User: The target is a STAS/SEC14 domain-containing protein from Pontibacter, and the binder is a 92-residue minibinder.

Target: MMISRNNTSEVRFDPLHDRLQVHCSRSFDSAGFRSSLLEALTFAKAHYVKHWLLDLREIGELSEEDETWVYAQLFPEMMMTLGEENYLAVLIPEPCYQHLLKESGAEGLTSYNSFIIIHNFYEPEKAHAWLNRRSPHAA

Starting design: MSRWRKIKLFFEILADLFDYLQDNALEKLSEEERASLFNKLLQVFANALKRGDDEDDIEEFIEDLKEVISEFFDEEVAEEAIDYLRRRYLGR

This is the structural model for those sequences.
């Protein structure tokens, strides 16, 4: 189900897996990206959606300003309104994935606290499987 | 330390503080006070990330967090929460 679409990003909801899916396109701009994530968060708050797939494969790495915004604005609001166990699978280009692994080992692929649990992937099927293991409605 | 590692680390510190307060103190605050607390903690976090080059000191960030929570909780609660963070992230 399409939730939001602009020049830079597409937000879809998968009701079978109770999951938001955000895809960032090559025509990336920061305002569009942030607007899409805020619309996704509005939907997540209204429907209590705690599983996210963020596909960054077309853009690779977020700018420092956008990363700061995500951690300083988006994630804390998720924590305040949705509570614990928000799972975020992040799809990145394989070179970016290998760089994280080289720089930080396996621990560099993940970020864990009780509120926002993040794991990086370069293979979509592994990201989907990881989220499915966390789904309360998995068949 | 790289900027990405700093962002990740400082977010983990902030989240551990929220988790500690959730278990011990947040229920004592009104919804309005809780929102105010969260907004001020977010501002400290955002400012810490902007300082960048000369101020990525974990200890300074933890002290800034202490200043905020001291506005909402008594000294004993604030000290206990901050001592928890110091042990976990500074080894003290």
């Amino acid at each position: 189900m399409m939730i939001s679409r602009n020049n830079t990003s597409e937000v879809r909801f998968d009701p079978l897996h109770d999951r938001l899916q955000v895809h960032c396109s090559r025509s990336f701009d920061s305002a569009g990206f942030r607007s899409s994530l805020l619309e996704a968060l509005t939907f997540a708050k209204a429907h209590y959606v705690k599983h996210w797939l963020l596909d960054l494969r077309e853009i690779g790495e977020l700018s420092e300003e956008d990363e700061t915004w995500v951690y300083a604005q988006l994630f804390p609001e998720m924590m305040m309104t949705l509570g614990e166990e928000n799972y975020l699978a992040v799809l990145i280009p394989e070179p970016c994935y290998q760089h994280l692994l080289k720089e930080s080992g396996a621990e560099g692929l993940t970020s864990y606290n009780s509120f926002i649990i993040i794991h990086n992937f370069y293979e979509p099927e592994k990201a989907h499987a990881w989220l499915n293991r966390r789904s309360p409605h998995a068949a | 330390m790289s900027r990405w590692r700093k962002i990740k680390l400082f977010f983990e510190i902030l989240a551990d503080l929220f988790d500690y307060l959730q278990d011990n103190a947040l229920e004592k605050l009104s919804e309005e006070e809780r929102a105010s607390l969260f907004n001020k903690l977010l501002q400290v976090f955002a400012n810490a990330l902007k300082r960048g080059d000369d101020e990525d000191d974990i200890e300074e960030f933890i002290e800034d967090l202490k200043e905020v929570i001291s506005e909402f909780f008594d000294e004993e609660v604030a000290e206990e929460a901050i001592d928890y963070l110091r042990r976990r992230y500074l080894g003290r």

How does the binder sit?

Expert: Its first helix supplies most of the interface. Binder Trp4 and Ile7 lie against target Tyr71, while binder Phe11 nestles among target Tyr71, Phe75, Met79 and Ile116. Farther along, the helix meets the target loop containing Asn113, Ser114 and Phe115. From the binder's second helix, Phe38, Leu42 and Phe45 cover target Ala72, Pro76 and Met80. All structures and binding outcomes here are computed, not measured.

User: With that as the parent, what does I7V+F18Q+D19E do?

Expert: The variant is predicted to bind more tightly and becomes the parent. Binder Val7 still touches target Tyr71, and binder Gln18 keeps the contact with target Phe115 while adding Met79. Binder Glu19 trades a hydrogen bond to target Ser114 for contact with Phe115, staying near the like-charged Glu84. No single change can be given the credit.

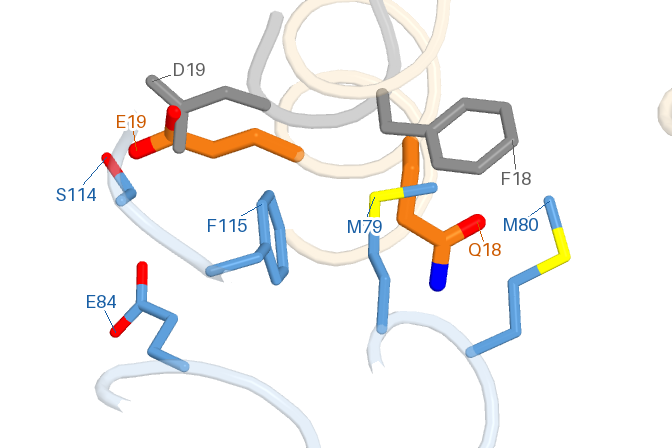
D19E and F18Q near target Met79, Glu84 and Phe115, with old side chains gray, new ones orange and target residues blue. In every panel, a dashed line is a polar contact in that particular model; the description keeps to bonds found in a majority of the models.

User: What about E12N+L14A?

Expert: This is a far poorer predicted binder, with no reliable placement on the target. In the parent, binder Glu12 only grazes target Tyr112, whereas binder Leu14 rests against target Pro76 and Met79. Alanine may leave that nonpolar surface poorly covered, though this pair alone cannot separate the changes.

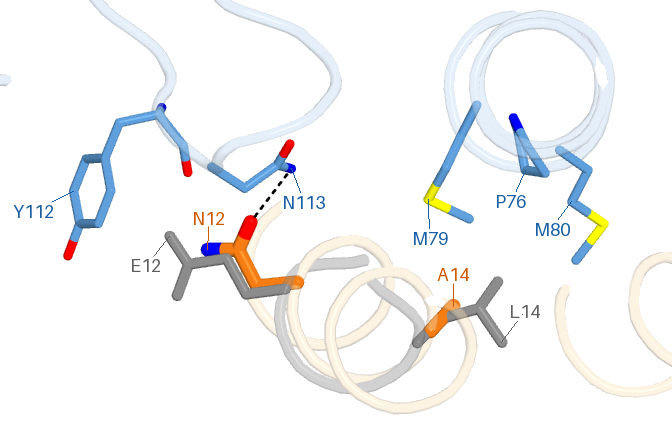
L14A and E12N beside target Pro76, Met79 and Tyr112.

User: How does E19D+F45S fare?

Expert: It is predicted to impair binding severely, and its position becomes uncertain. The parent's Glu19 touches target Phe115, and its Phe45 lies against target Tyr71, Ala72 and Pro76. Since the starting binder already has Asp19, the likelier cause is replacing a large hydrophobic ring with a small, polar serine.

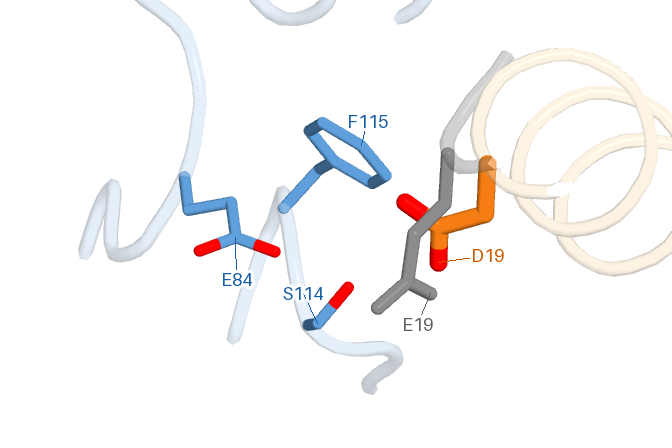
E19D with target Glu84, Ser114 and Phe115.

User: And E12N+D23K?

Expert: The pair is predicted to be beneficial and is carried forward. Binder residue 12 shifts its faint contact from target Tyr112 to Asn113, and binder residue 23 has no consistent partner before or after, so neither explains the gain. Elsewhere, binder Val7, Lys8 and Leu14 pick up target Thr68, Tyr71 and Met80, respectively, while binder Arg3 leaves target Glu64. Tolerance of E12N here suggests that L14A drives the earlier loss.

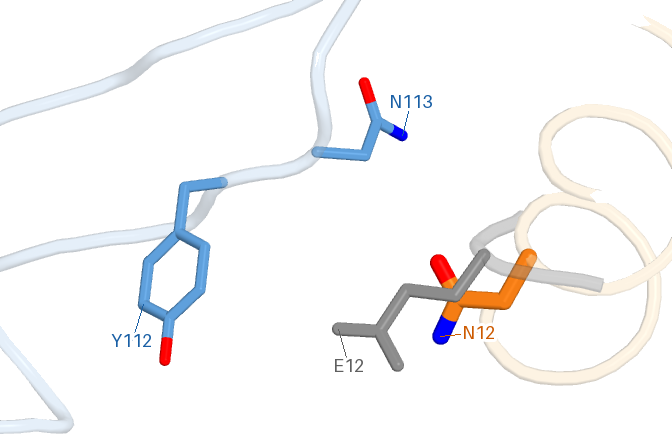
E12N next to target Tyr112 and Asn113.

User: What happens with V7K+K8Q?

Expert: This variant is a better predicted binder and takes over as parent. Binder Lys7 retains valine's contacts with target Thr68 and Tyr71 and adds salt bridges to Glu64 and Glu67. Lysine plausibly suits this spot because its hydrocarbon stem can lie along the ring while its positive tip reaches the acids.

Binder residue 8 moves from target Tyr71 to Ser111 and may also contribute. Meanwhile, binder Arg3 gains a salt bridge to target Glu64 and binder Asn12 a hydrogen bond to target Asn113, although some contact with target Met79 and Met80 is lost.

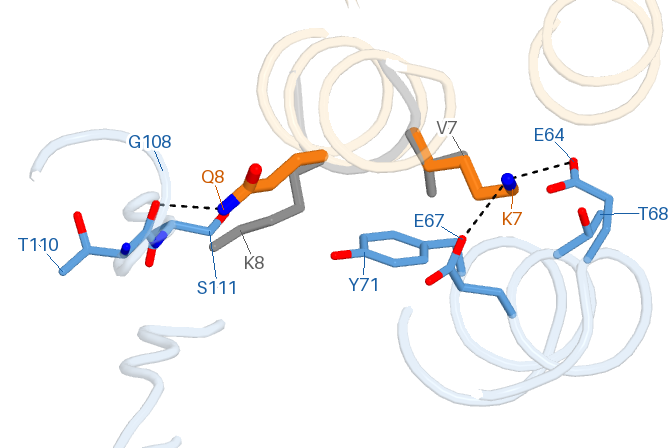
V7K and K8Q near target Glu64, Glu67, Tyr71 and Ser111, with the old binder laid onto the new pose.

User: What does F11I do?

Expert: It is predicted to be strongly deleterious, leaving no dependable model of the complex. The parent's Phe11 sits among target Tyr71, Phe75, Pro76 and Ile116. Isoleucine is also hydrophobic, but shorter and branched, so this pocket appears to need the reach or flat face of the ring.

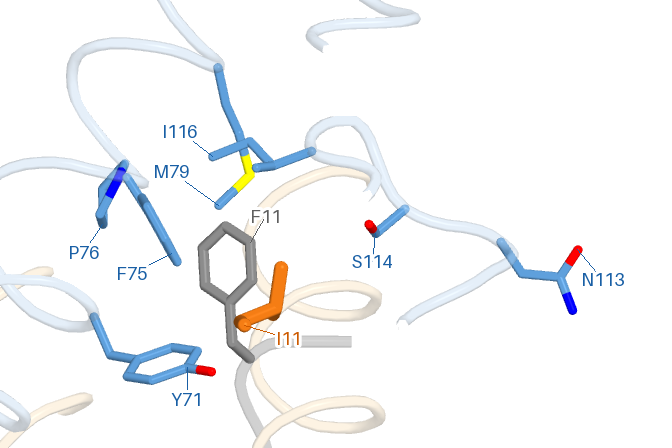
F11I among target Tyr71, Phe75, Pro76 and Ile116.

User: How about R5M?

Expert: The change is predicted to be roughly neutral, so the parent keeps Arg5. A salt bridge to target Glu107 gives way to methionine contacts with target Ser104 and Gly108. The two interactions may be worth about the same, or neither may matter much.

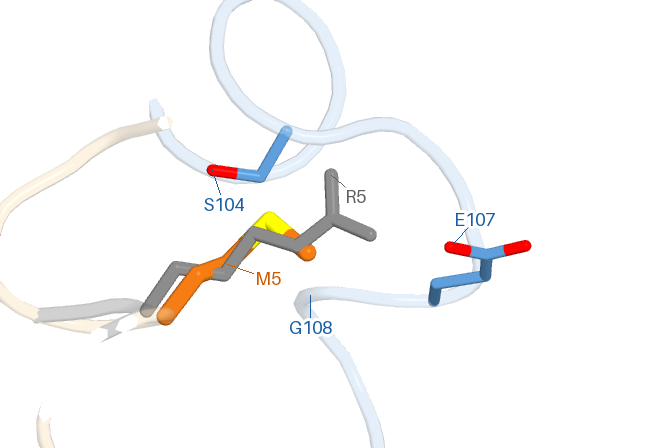
R5M alongside target Ser104, Glu107 and Gly108.

User: What comes of E19D+F38I?

Expert: The variant is predicted to bind far more weakly and cannot be placed with confidence. In the parent, binder Glu19 hydrogen-bonds to target Ser114 and touches Phe115, while binder Phe38 covers target Pro76, Met79 and Met80. Both replacements are shorter and could fall short of these partners. E19D is again paired with the loss of a ring, so its own effect is unresolved.

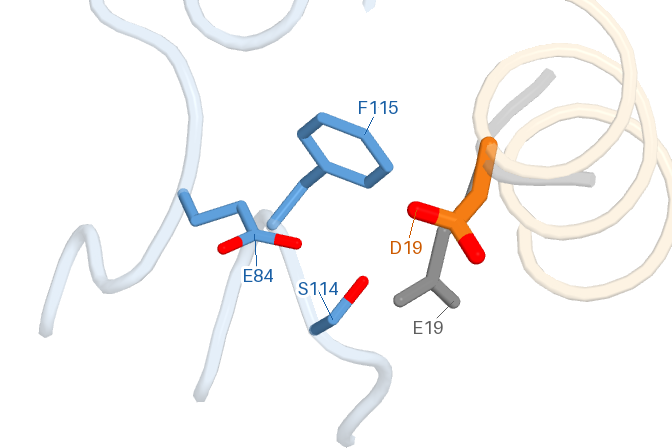
E19D by target Glu84, Ser114 and Phe115.

User: And R3K+N12Q?

Expert: Together they are predicted to be very harmful, and no clear binding arrangement emerges. The parent's Arg3 forms a salt bridge with target Glu64, and its Asn12 hydrogen-bonds to target Asn113. Lysine preserves the charge and glutamine the amide, so length or geometry may matter at one or both sites, but the contacts do not explain so large a loss.

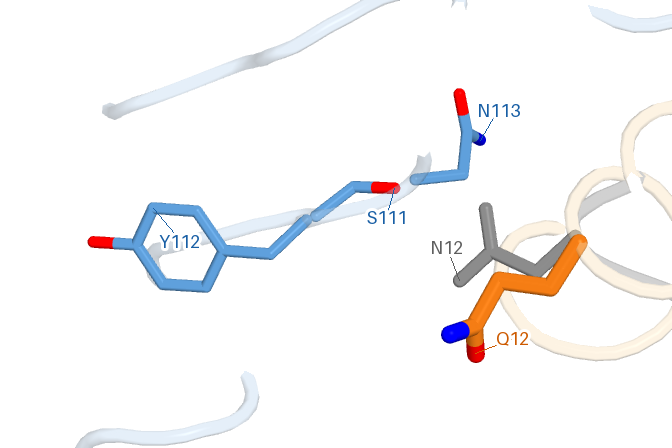
N12Q beside target Ser111, Tyr112 and Asn113.

User: What is the effect of K7E?

Expert: It is predicted to impair binding, so the parent's Lys7 stays. Glutamate still touches target Tyr71 and makes a hydrogen bond to Thr68, but it loses the salt bridges to target Glu64 and Glu67 and puts a negative charge near the latter. This isolated change supports the inference that the acidic patch prefers a positive partner.

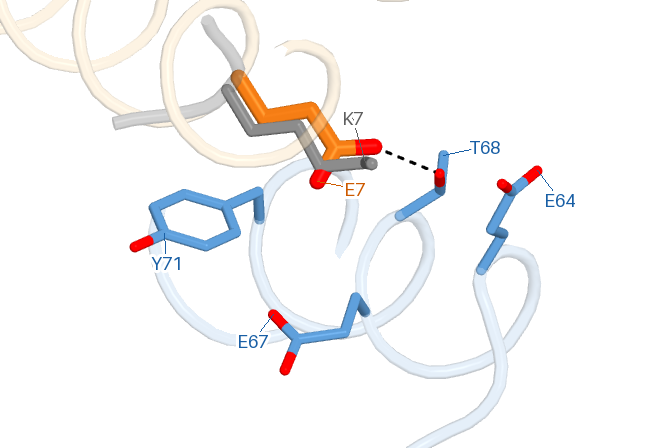
K7E with target Glu64, Glu67, Thr68 and Tyr71.

User: How does F11I+D16V compare with the parent?

Expert: It is a much poorer predicted binder, without a trustworthy pose. The parent's Asp16 only brushes target Asn113, while its Phe11 fills the pocket by target Phe75 and Ile116. F11I alone suffices for a large loss, and D16V does not rescue it.

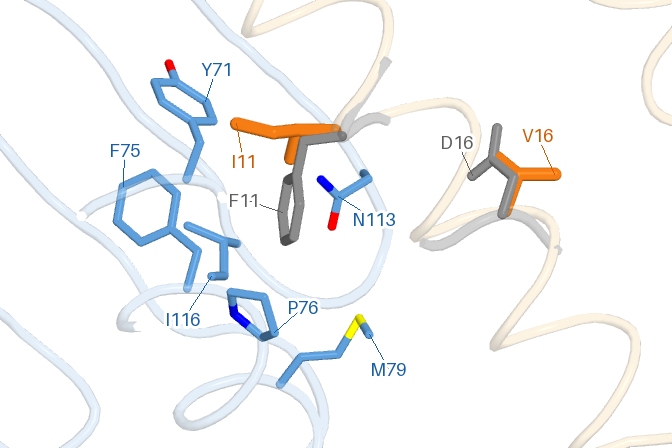
F11I and D16V near target Phe75, Asn113 and Ile116, with the variant laid onto the parent's pose.

User: What about F45R?

Expert: This change is predicted to be highly deleterious. Binder Phe45 rests on target Tyr71 and Ala72, whereas arginine finds no lasting partner, and the binder shifts. Its Trp4 moves from target Glu67 to Glu103, and its Arg3 loses target Glu64. New hydrogen bonds to target Asn113 and Tyr71 apparently do not compensate. Taken with the serine variant, this suggests that binder position 45 needs a nonpolar side chain.

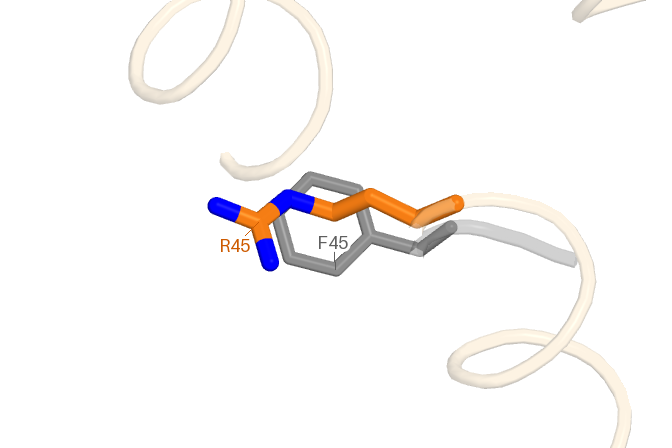
F45R with the old binder laid onto the new pose and no target residue near enough to draw.

User: What does W4F+N12S+A15V give?

Expert: The variant is predicted to bind much more weakly, and its placement is unclear. The parent's Trp4 hydrogen-bonds to target Glu67 and touches Leu100 and Gly108. Its Asn12 hydrogen-bonds to target Asn113, and its Ala15 fits against target Asn113 and Phe115. Phenylalanine cannot donate tryptophan's hydrogen bond, serine may be too short, and valine may crowd the loop, but these possibilities cannot be separated here.

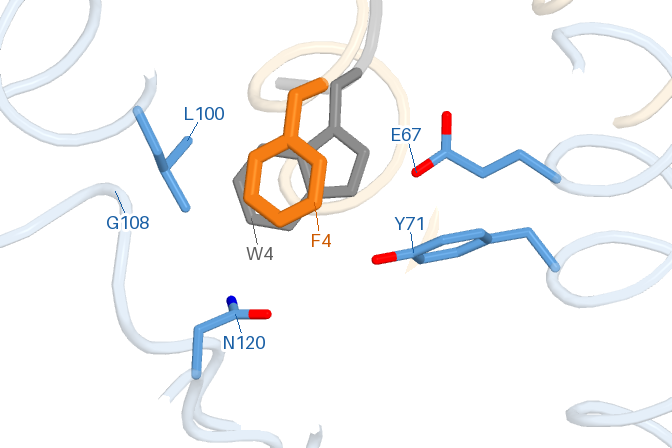
W4F among target Glu67, Tyr71, Leu100 and Gly108.

User: And R3A+L49N?

Expert: The pair is predicted to be very harmful, with no convincing fit to the target. Alanine cannot form binder Arg3's salt bridge to target Glu64. Binder Leu49 only skims target Thr68 and Tyr71, but a polar replacement might disturb the binder's own packing. Either change could be responsible.

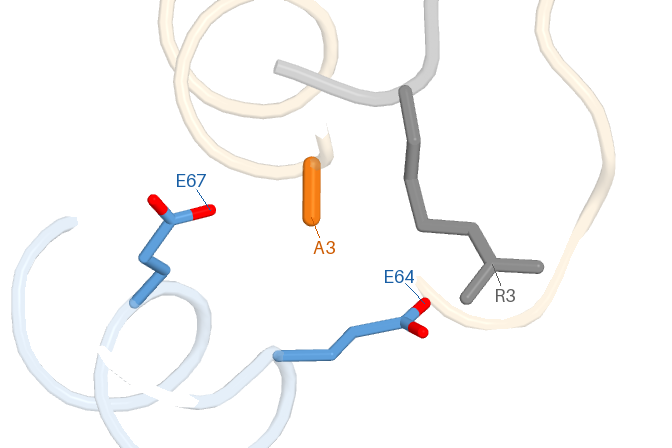
R3A near target Glu64 and Glu67.

User: How does Q18V+F45L do?

Expert: It is predicted to improve binding, and both changes enter the parent. Binder residue 18 keeps target Met79 and exchanges Met80 for Phe115, nonpolar neighbors that plausibly suit valine. Binder Leu45 touches target Tyr71 and Ala72 more lightly than the ring does, and grazes Pro76. Elsewhere, binder Gln8 gains a hydrogen bond to target Tyr71, binder Leu49 settles against target Thr68, and binder Phe38 loses target Met79. Whichever change drives the gain, binder position 45 apparently need not be aromatic.

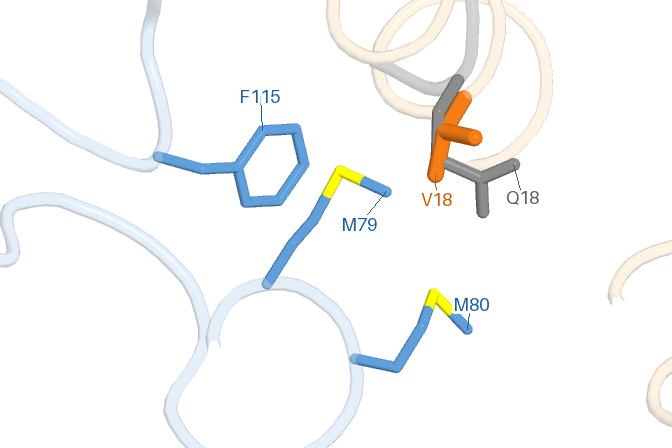
Q18V beside target Met79, Met80 and Phe115.

User: What happens with W4L?

Expert: This variant is predicted to bind more tightly and is kept. Binder Trp4 touches target Glu67 and Leu100, whereas leucine lies against target Glu67 and Tyr71. Binder Gln8 loses its hydrogen bond to that tyrosine, so a snugger fit of leucine on the ring may outweigh the lost bond.

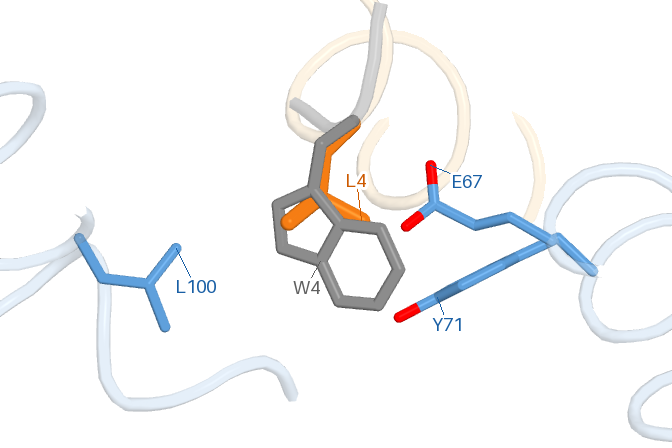
W4L with target Glu67, Tyr71 and Leu100.

User: Which design is best overall?

Expert: That variant, a far better predicted binder than the start, with a confidently modelled interface. Relative to the start, it carries W4L+I7K+K8Q+E12N+F18V+D19E+D23K+F45L.

Final design: MSRLRKKQLFFNILADLVEYLQKNALEKLSEEERASLFNKLLQVLANALKRGDDEDDIEEFIEDLKEVISEFFDEEVAEEAIDYLRRRYLGR

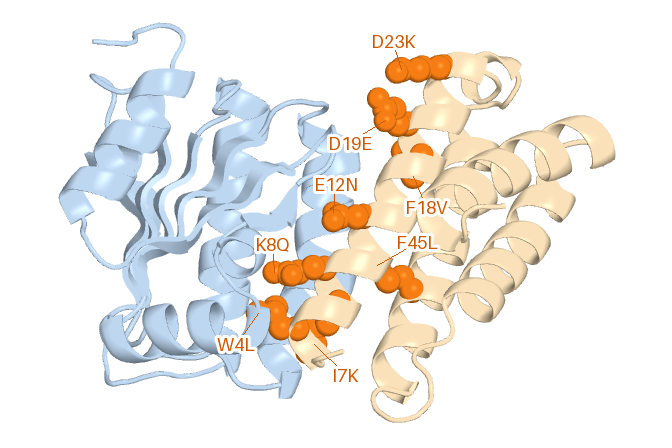
The whole final complex, with the target pale blue, the binder pale orange and side chains that differ from the start as orange spheres.

User: What does this target want from a binder?

Expert: The predictions favor a hydrophobic center with polar partners on either side. Binder Phe11 anchors the center against target Phe75, Pro76, Met79 and Ile116. Around it, the best binder has nonpolar Leu14, Val18, Phe38, Leu42 and Leu45, though most of these are only changed in combination and Leu42 is never varied.

At one end, the predictions favor positive charge facing target Glu64 and Glu67, most clearly binder Lys7 and possibly Arg3, with leucine preferred over tryptophan at binder position 4. At the other, binder Asn12, a small Ala15 and Glu19 fit the target's Asn113 to Phe115 loop, although their separate contributions are uncertain.

The predictions argue against replacing the ring at binder position 11 with isoleucine, putting an acid at 7, or making 45 charged. Making 45 small and polar, or trimming 14 to alanine, is probably also worth avoiding.